# Mutating a nanobody against a DUF4376 domain

## The starting design

The starting design was a 118-residue nanobody directed at a DUF4376 domain-containing protein from Rhodobacterales. All structures and binding effects described here were computed, not measured.

Target sequence: MSQIDLSALITATQKQESNRLSARDALAQLRWQHETAGLILADGQHIATTRESQSQIANAAMGVQAGLITDPMPWKTLQGWTEFSPVSLLDMATQVSAHVRACFAAERAISAQLEISEDPAALDLQAAFAQALAAGS

Starting nanobody: QVQLQESGGGLVQAGGSLRLSCAASGTIISGNMAGWYRQAPGKEREFVATIDTRGRTSYADSVKGRFTISRDNAKNTVYLQMNSLKPEDTAVYYCAVWEGGDNDPDYWGQGTQVTVSS

This is the structural model for those sequences.
């Protein structure tokens, strides 16, 4: 045993890095799926959380804070049309912001695990994400 | 291809209990909002219960306190525990999944009959 096979070592290192990149791509997709899957608010209302919906919610909250929205306004939910008061719009924006932050916090935590992992392909990303998301609520 | 298969329906006396299951394939329940709807003969399909990716739940007023939605992510399955059943709960119960965050469910199961006798 006088010689180490450097080509086999380089190949194993390249495979490990390929698996890490694939895991990070899958992790980002998983975060996006949870982020945009919709949300049940504390009052039981079901709202869309697509990126477009997130922007519309932020705009409504800004309008409330600027004094431009002073009356209940109609909102399309996953269960149909309803009205949100200015206070409820701010509450909705708060809950959606917390949900999005929790999704990104979960992605960051698991990404840190992937960075130092010797076997990135062995990590069960779906289970880890669901657990991290639940812990960050 | 996404498929949802309901089971656990049947005939039960008023005041009894049933547990419905919805096994999913081709999609991941933990990453999607899921729910139950029901349709009685001659009526429109109506909302019963939902669960989001955070585990938060919501119920129709008519079933609140009697029905419980839950899921088992390891089995990729959504459940509806139905207690204190009434004749008015008689319907075909459908599992539904929202993929992509739209207002309407993207996928539906075939339905399971629940019949509650007086």
């Amino acid at each position: 045993m006088s010689q180490i096979d450097l080509s086999a070592l380089i190949t194993a290192t390249q495979k490990q890095e390929s698996n890490r990149l694939s895991a990070r791509d899958a992790l980002a997709q998983l975060r996006w799926q949870h982020e945009t899957a919709g949300l049940i608010l504390a009052d039981g209302q079901h709202i869309a959380t697509t990126r477009e919906s997130q922007s519309q919610i932020a705009n409504a909250a800004m309008g409330v804070q600027a004094g431009l929205i002073t009356d209940p306004m109609p909102w399309k939910t996953l269960q149909g049309w309803t009205e949100f008061s200015p206070v409820s719009l701010l509450d909705m924006a708060t809950q959606v912001s917390a949900h999005v932050r929790a999704c990104f916090a979960a992605e960051r935590a698991i990404s840190a695990q992937l960075e130092i992992s010797e076997d990135p392909a062995a990590l069960d990303l779906q289970a880890a994400f669901a657990q991290a998301l639940a812990a960050g609520s | 291809q996404v498929q949802l298969q309901e089971s656990g329906g049947g005939l039960v006396q008023a005041g009894g209990s049933l547990r419905l299951s919805c096994a999913a394939s081709g999609t991941i329940i933990s990453g999607n909002m899921a729910g139950w709807y029901r349709q009685a003969p001659g009526k429109e399909r109506e909302f019963v219960a939902t669960i989001d990716t955070r585990g938060r739940t919501s119920y129709a007023d008519s079933v609140k306190g009697r029905f419980t939605i839950s899921r088992d992510n390891a089995k990729n399955t959504v459940y509806l525990q139905m207690n204190s059943l009434k004749p008015e709960d008689t319907a075909v119960y459908y599992c539904a999944v929202w993929e992509g965050g739209d207002n309407d469910p993207d996928y539906w199961g075939q339905g399971t009959q629940v019949t509650v006798s007086s």

Residues are numbered sequentially along each chain, without an antibody numbering scheme.

The nanobody's CDR2 lay across the target's strand residues Ile40, Gly44 and His46 and reached the helical His99 and Leu133. CDR1 met the target's His34, Gly38, Leu39, Leu78 and Gln126. Framework Phe47 rested against the target's His46, and CDR3 Asn103 against its Lys76 and Leu78.

Each mutant was built on, and compared with, the best design so far, called the incumbent.

## Gly31 to Phe

Changing Gly31 to Phe in CDR1 was predicted to impair binding. The glycine had only grazed the target's helical Gln33, His34 and Ala37, and the mutant could not be placed reliably. A rigid aromatic ring may have been hard to accommodate beside that helix.

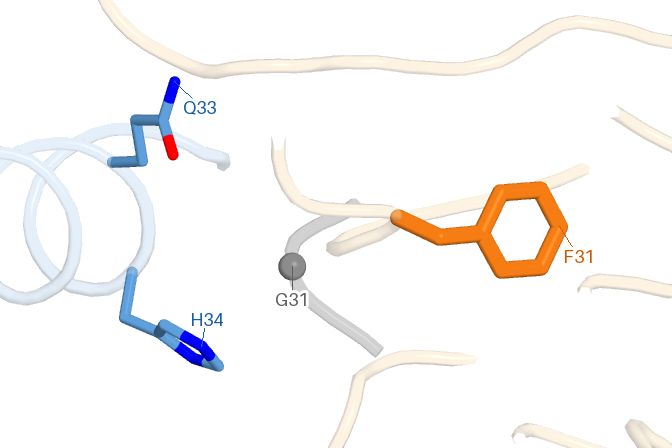
Gly31 to Phe near the target's Gln33 and His34, with old side chains gray, new ones orange and target residues blue in the close-ups. Throughout, dashed lines are the polar contacts of just the one model drawn; the text counts only contacts that most of the models share.

## Ile28 to Leu, Thr53 to Gln and Ser58 to Asp

Together, Ile28 to Leu, Thr53 to Gln and Ser58 to Asp were predicted to impair binding severely. Ile28 in CDR1 had touched the target's Gln126, and Thr53 in CDR2 its His34. Ser58, also in CDR2, had lain against the target's Ile40 and hydrogen-bonded to His46 and the Gly44 backbone. Aspartate cannot normally donate a hydrogen bond as serine does, but the mutant's pose was uncertain and no single mutation could be blamed.

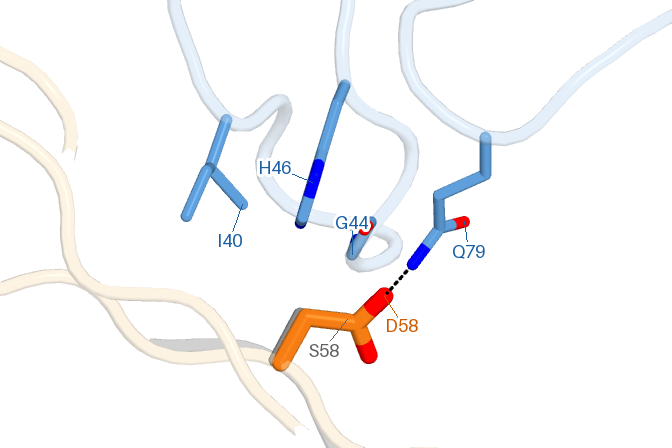
Ser58 to Asp with the target's Ile40, Gly44, His46 and Gln79.

## Met33 to Tyr

Tyr in place of CDR1 Met33 was predicted to impair binding. Methionine had fitted against the target's Gly38, Leu39 and Leu78, whereas the mutant found no dependable placement. The broad ring and its hydroxyl perhaps suited this nonpolar patch poorly.

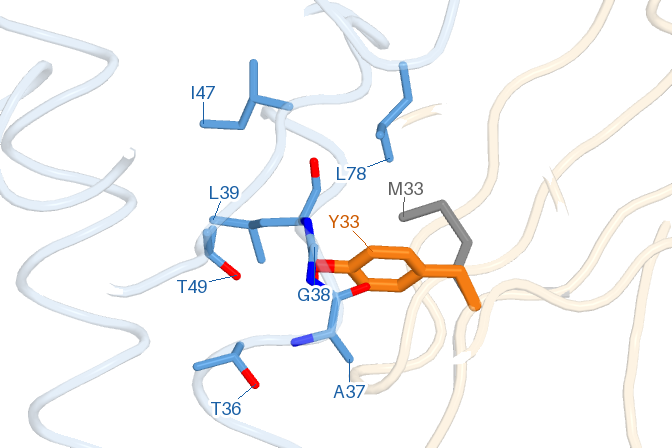
Met33 to Tyr, laid onto the earlier design's pose, among target residues including Gly38, Leu39 and Leu78.

## Arg56 to Leu

Predicted binding was impaired when CDR2 Arg56 became Leu. Arginine had rested on the target's Ile40 and hydrogen-bonded to its backbone. Leucine offered nonpolar surface but neither the reach nor the polar tip, a possible cause that the mutant's uncertain pose could not confirm.

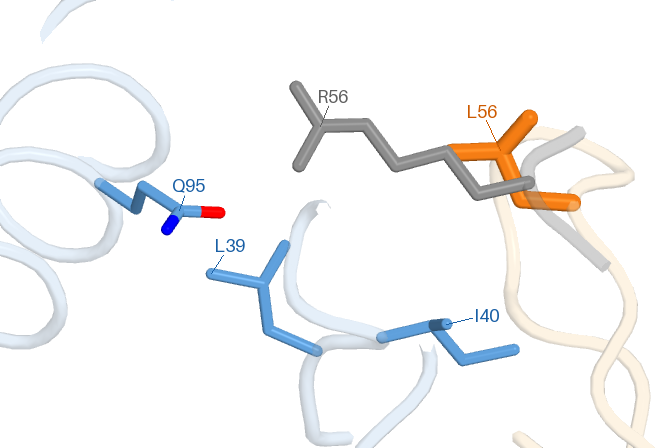
Arg56 to Leu beside the target's Leu39, Ile40 and Gln95.

## Thr53 to Arg, Ser58 to Asn and Gly101 to Glu

The combination of Thr53 to Arg, Ser58 to Asn and Gly101 to Glu was predicted to impair binding greatly. It replaced the CDR2 residues facing the target's His34 and its Gly44 and His46, along with a CDR3 glycine that had skimmed the target's Ala48, Thr50 and Leu78. No trustworthy complex emerged. All three side chains grew, so crowding was plausible, though their effects could not be separated.

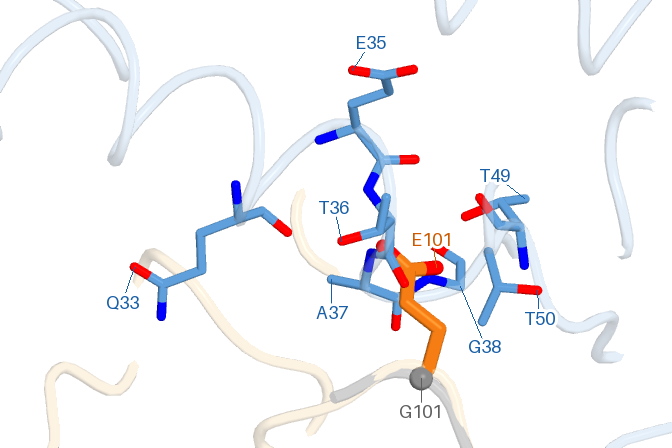
Gly101 to Glu, laid onto the earlier design's pose, near target residues including Thr36, Thr49 and Thr50.

## Asp52 to Leu

On its own, Asp52 to Leu in CDR2 was predicted to impair binding sharply. Aspartate had sat against the target's Ile40 and hydrogen-bonded to its backbone, and the mutant lacked a convincing pose. Leucine is similar in shape but cannot accept that bond, suggesting that this strand needed a polar partner despite its greasy side chain.

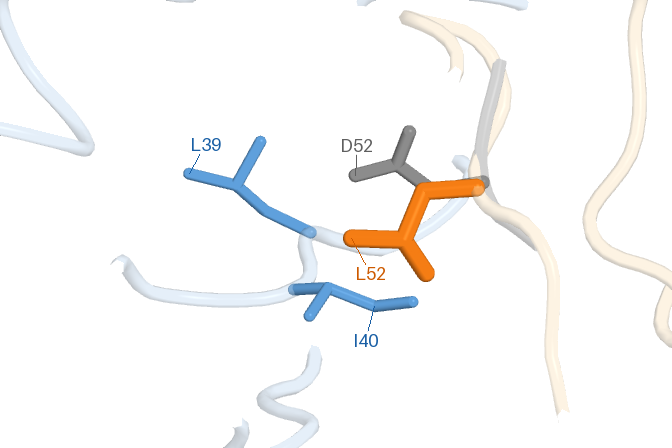
Asp52 to Leu, laid onto the earlier design's pose, beside the target's Leu39 and Ile40.

## Arg54 to Gly

Replacing CDR2 Arg54 with Gly left predicted binding essentially unchanged. Arginine had contacted the target's His99, Leu133 and Ser137, hydrogen-bonding to the last, while glycine merely brushed Ala134. The nanobody's Arg56 also lost its bond to the target's Ile40 backbone and gained contact with Leu39. The contacts did not explain why these losses cost so little. The incumbent stayed.

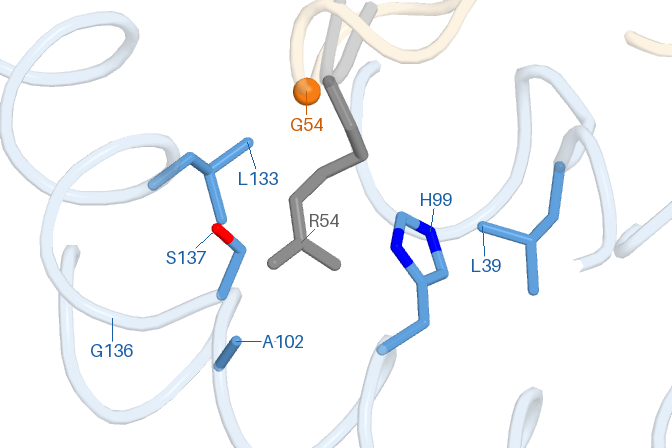
Arg54 to Gly with target residues including His99, Leu133 and Ser137.

## Ser30 to Thr, Asp52 to Ile and Gly100 to Gln

A mutant carrying Ser30 to Thr, Asp52 to Ile and Gly100 to Gln was predicted to impair binding heavily. The backbone of CDR1 Ser30 had bonded to the target's His34, and CDR3 Gly100 had lightly touched the target's Thr36 and Thr50. The new complex was unresolved. Like leucine, isoleucine at position 52 could not bond to the target's Ile40 backbone, making it a likely but unproven culprit.

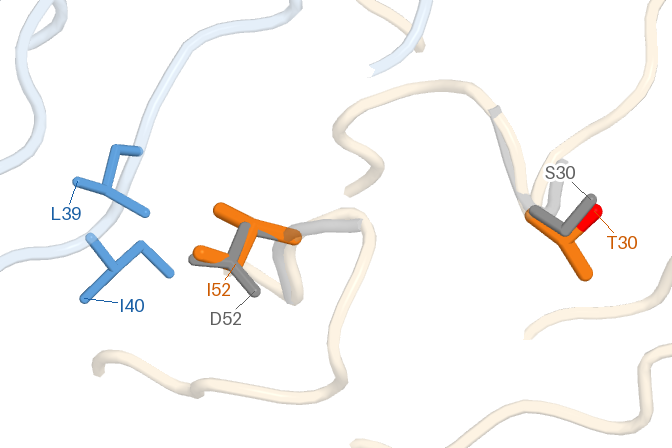
Asp52 to Ile and Ser30 to Thr, laid onto the earlier design's pose, with the target's Leu39 and Ile40.

## Met33 to Leu

Met33 to Leu was predicted to impair binding. Methionine's contacts with the target's Gly38, Leu39 and Leu78 gave way to an uncertain placement. Since leucine is also nonpolar, shape probably mattered more than hydrophobicity at this CDR1 position.

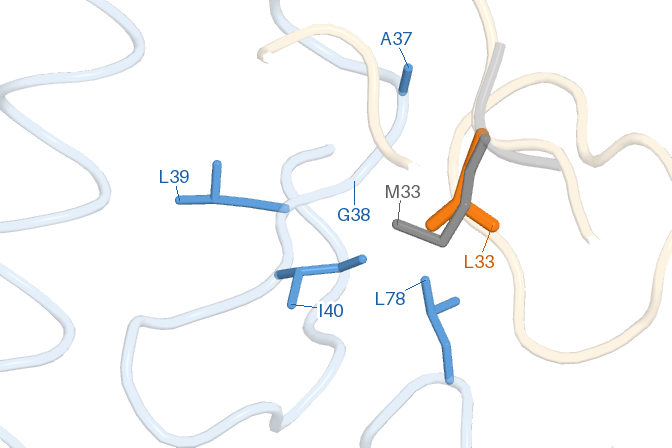
Met33 to Leu among the target's Ala37, Gly38, Leu39, Ile40 and Leu78.

## Ile28 to His, Thr50 to Ile and Thr57 to Leu

Predicted binding held about level with Ile28 to His, Thr50 to Ile and Thr57 to Leu. His28 still met the target's Gln126, and Leu57 in CDR2, like threonine, hardly reached its Ile40. Ile50, also in CDR2, gave up a hydrogen bond to the target's His46 but lay against both His46 and Ile40. The nanobody's Ser30 lost its bond to the target's His34, and Met33 shifted from the target's Leu39 to Ile40. New nonpolar contact may have offset the lost bonds. The incumbent was retained.

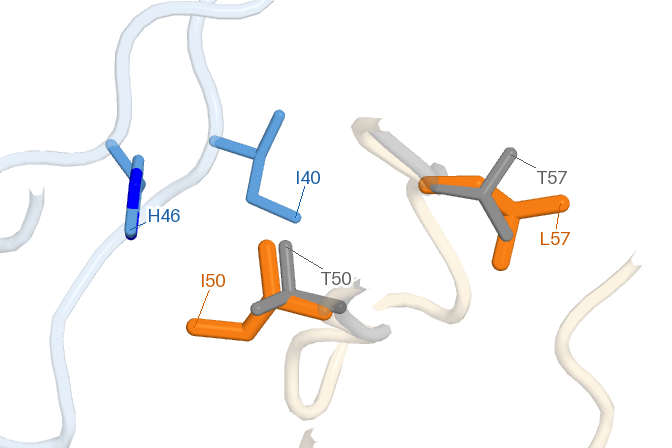
Thr50 to Ile and Thr57 to Leu with the target's Ile40 and His46.

## Asn103 to Leu

Changing CDR3 Asn103 to Leu was predicted to improve binding. Asparagine had touched only the target's Lys76 and Leu78, while leucine also reached Ile47, Ala48 and Thr77. A nonpolar side chain probably fitted this largely hydrophobic patch better than an amide.

Neighbouring contacts shifted too. The nanobody's Phe47 moved from the target's His46 to Leu78, Met33 did the reverse, and Thr50 lost its packing with His46. Ser58 gained a hydrogen bond to the target's Gln79. This mutant became the incumbent.

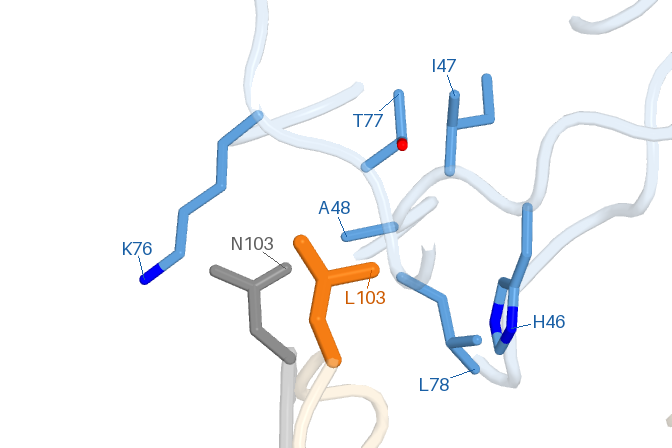
Asn103 to Leu among the target's His46, Ile47, Ala48, Lys76, Thr77 and Leu78.

## Ser30 to Arg

On the Leu103 incumbent, Ser30 to Arg was predicted to impair binding. Arginine lay against the target's helical Gln126 and Ala130, but the backbone hydrogen bond from position 30 to the target's His34 disappeared. The long side chain may have displaced CDR1 without gaining enough in return.

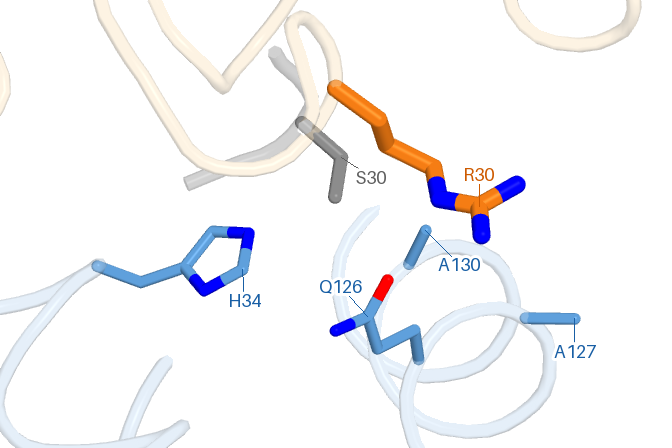
Ser30 to Arg with the target's His34, Gln126, Ala127 and Ala130.

## Thr53 to Asp

Asp at the position of Thr53 was predicted to impair binding drastically. Threonine had rested against the target's His34, and the mutant had no reliable pose. Burying a charge there may have been costly. The earlier Gln53 and Arg53 mutants, though they carried other mutations, were also consistent with a preference for a small, neutral residue.

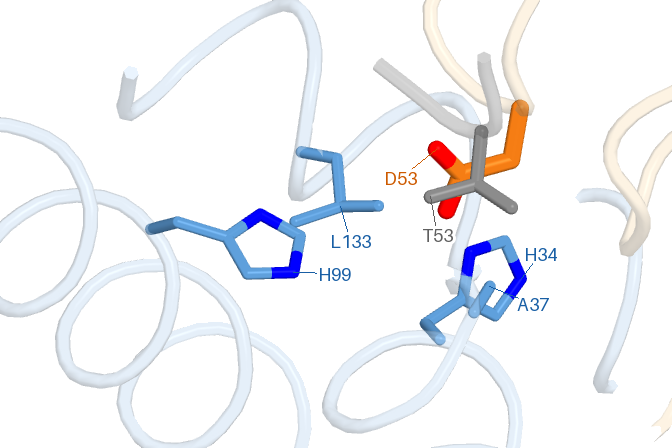
Thr53 to Asp near the target's His34, Ala37, His99 and Leu133.

## Met33 to Pro

Met33 to Pro was predicted to improve binding. In the incumbent, methionine had contacted the target's Ile40 and His46, whereas proline met Ala37, His46 and Leu78. The nanobody's Thr50 lay against the target's His46 with a hydrogen bond, and Asp104 formed a salt bridge with the target's Lys76. Ile28, Ser30 and Phe47 lost their respective contacts with the target's Gln126, His34 and Leu78.

The compact ring may have let the surfaces settle together in a way that tyrosine and leucine could not, although those were tested without Leu103. Pro33 joined Leu103 in the incumbent.

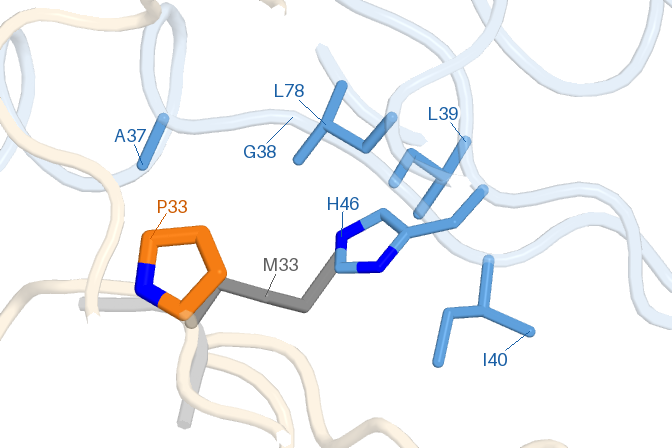
Met33 to Pro among target residues including Ala37, His46 and Leu78.

## Ile28 to Lys, Gly31 to Leu and Trp98 to Phe

Taken together, Ile28 to Lys, Gly31 to Leu and Trp98 to Phe were predicted to improve binding. Ile28 had made no steady contact, and lysine only brushed the target's Gln126. Leu31 exchanged glycine's backbone bond to the target's Gln33 for glancing contacts with its Leu30, Gln33, His34, Ala37 and Gln126. Phe98 in CDR3 kept tryptophan's contact with the target's Leu78.

The nanobody's Phe47 and Thr50 also gained contact with that leucine as Pro33 lost it, and Leu103 firmed up against the target's Ile47. Repacking around Leu78 might explain the gain, but no mutation was isolated. All three were kept.

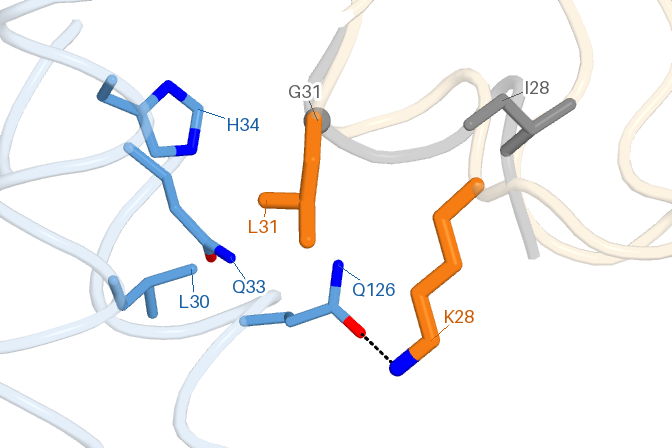
Gly31 to Leu and Ile28 to Lys with the target's Leu30, Gln33, His34 and Gln126.

## The final design

The best design carried Lys28, Leu31, Pro33, Phe98 and Leu103. It was predicted to bind far better than the starting nanobody, with a confidently modelled interface.

Final nanobody: QVQLQESGGGLVQAGGSLRLSCAASGTKISLNPAGWYRQAPGKEREFVATIDTRGRTSYADSVKGRFTISRDNAKNTVYLQMNSLKPEDTAVYYCAVFEGGDLDPDYWGQGTQVTVSS

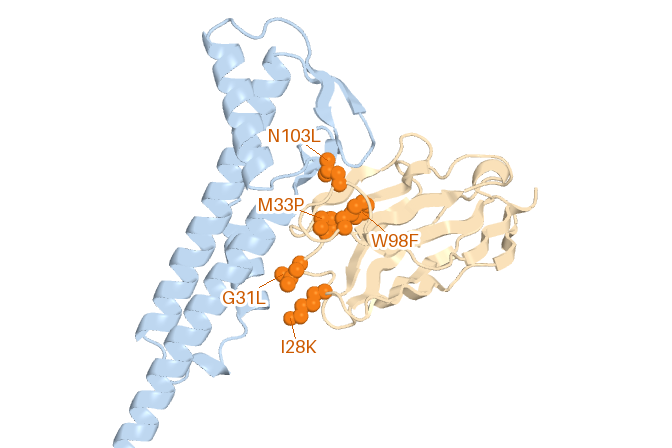
The final complex, with the target pale blue, the nanobody pale orange and side chains differing from the start as orange spheres.

## What this target wants from a binder

The predictions favored polar partners along the target's strands: Asp52 and Arg56 for the Ile40 backbone, and Ser58 for the Gly44 backbone and Gln79. The nanobody's Thr53 hydrogen-bonded to the target's His34, and Thr50 to its His46, although one mutant tolerated Ile50.

Around the target's Leu78, they favored nonpolar side chains, most clearly Leu103, accompanied by Phe47 and Phe98. Asp104 paired with the target's nearby Lys76, and compact Pro33 suited its Ala37 and His46. Arg54 appeared dispensable in the starting design despite its contacts.

They disfavored leucine at nanobody positions 52 and 56, aspartate at 53, arginine at 30, phenylalanine at 31, and tyrosine or leucine at 33. Added hydrophobicity was favored where it covered a nonpolar patch, and disfavored where it replaced a partner for the target's exposed backbone.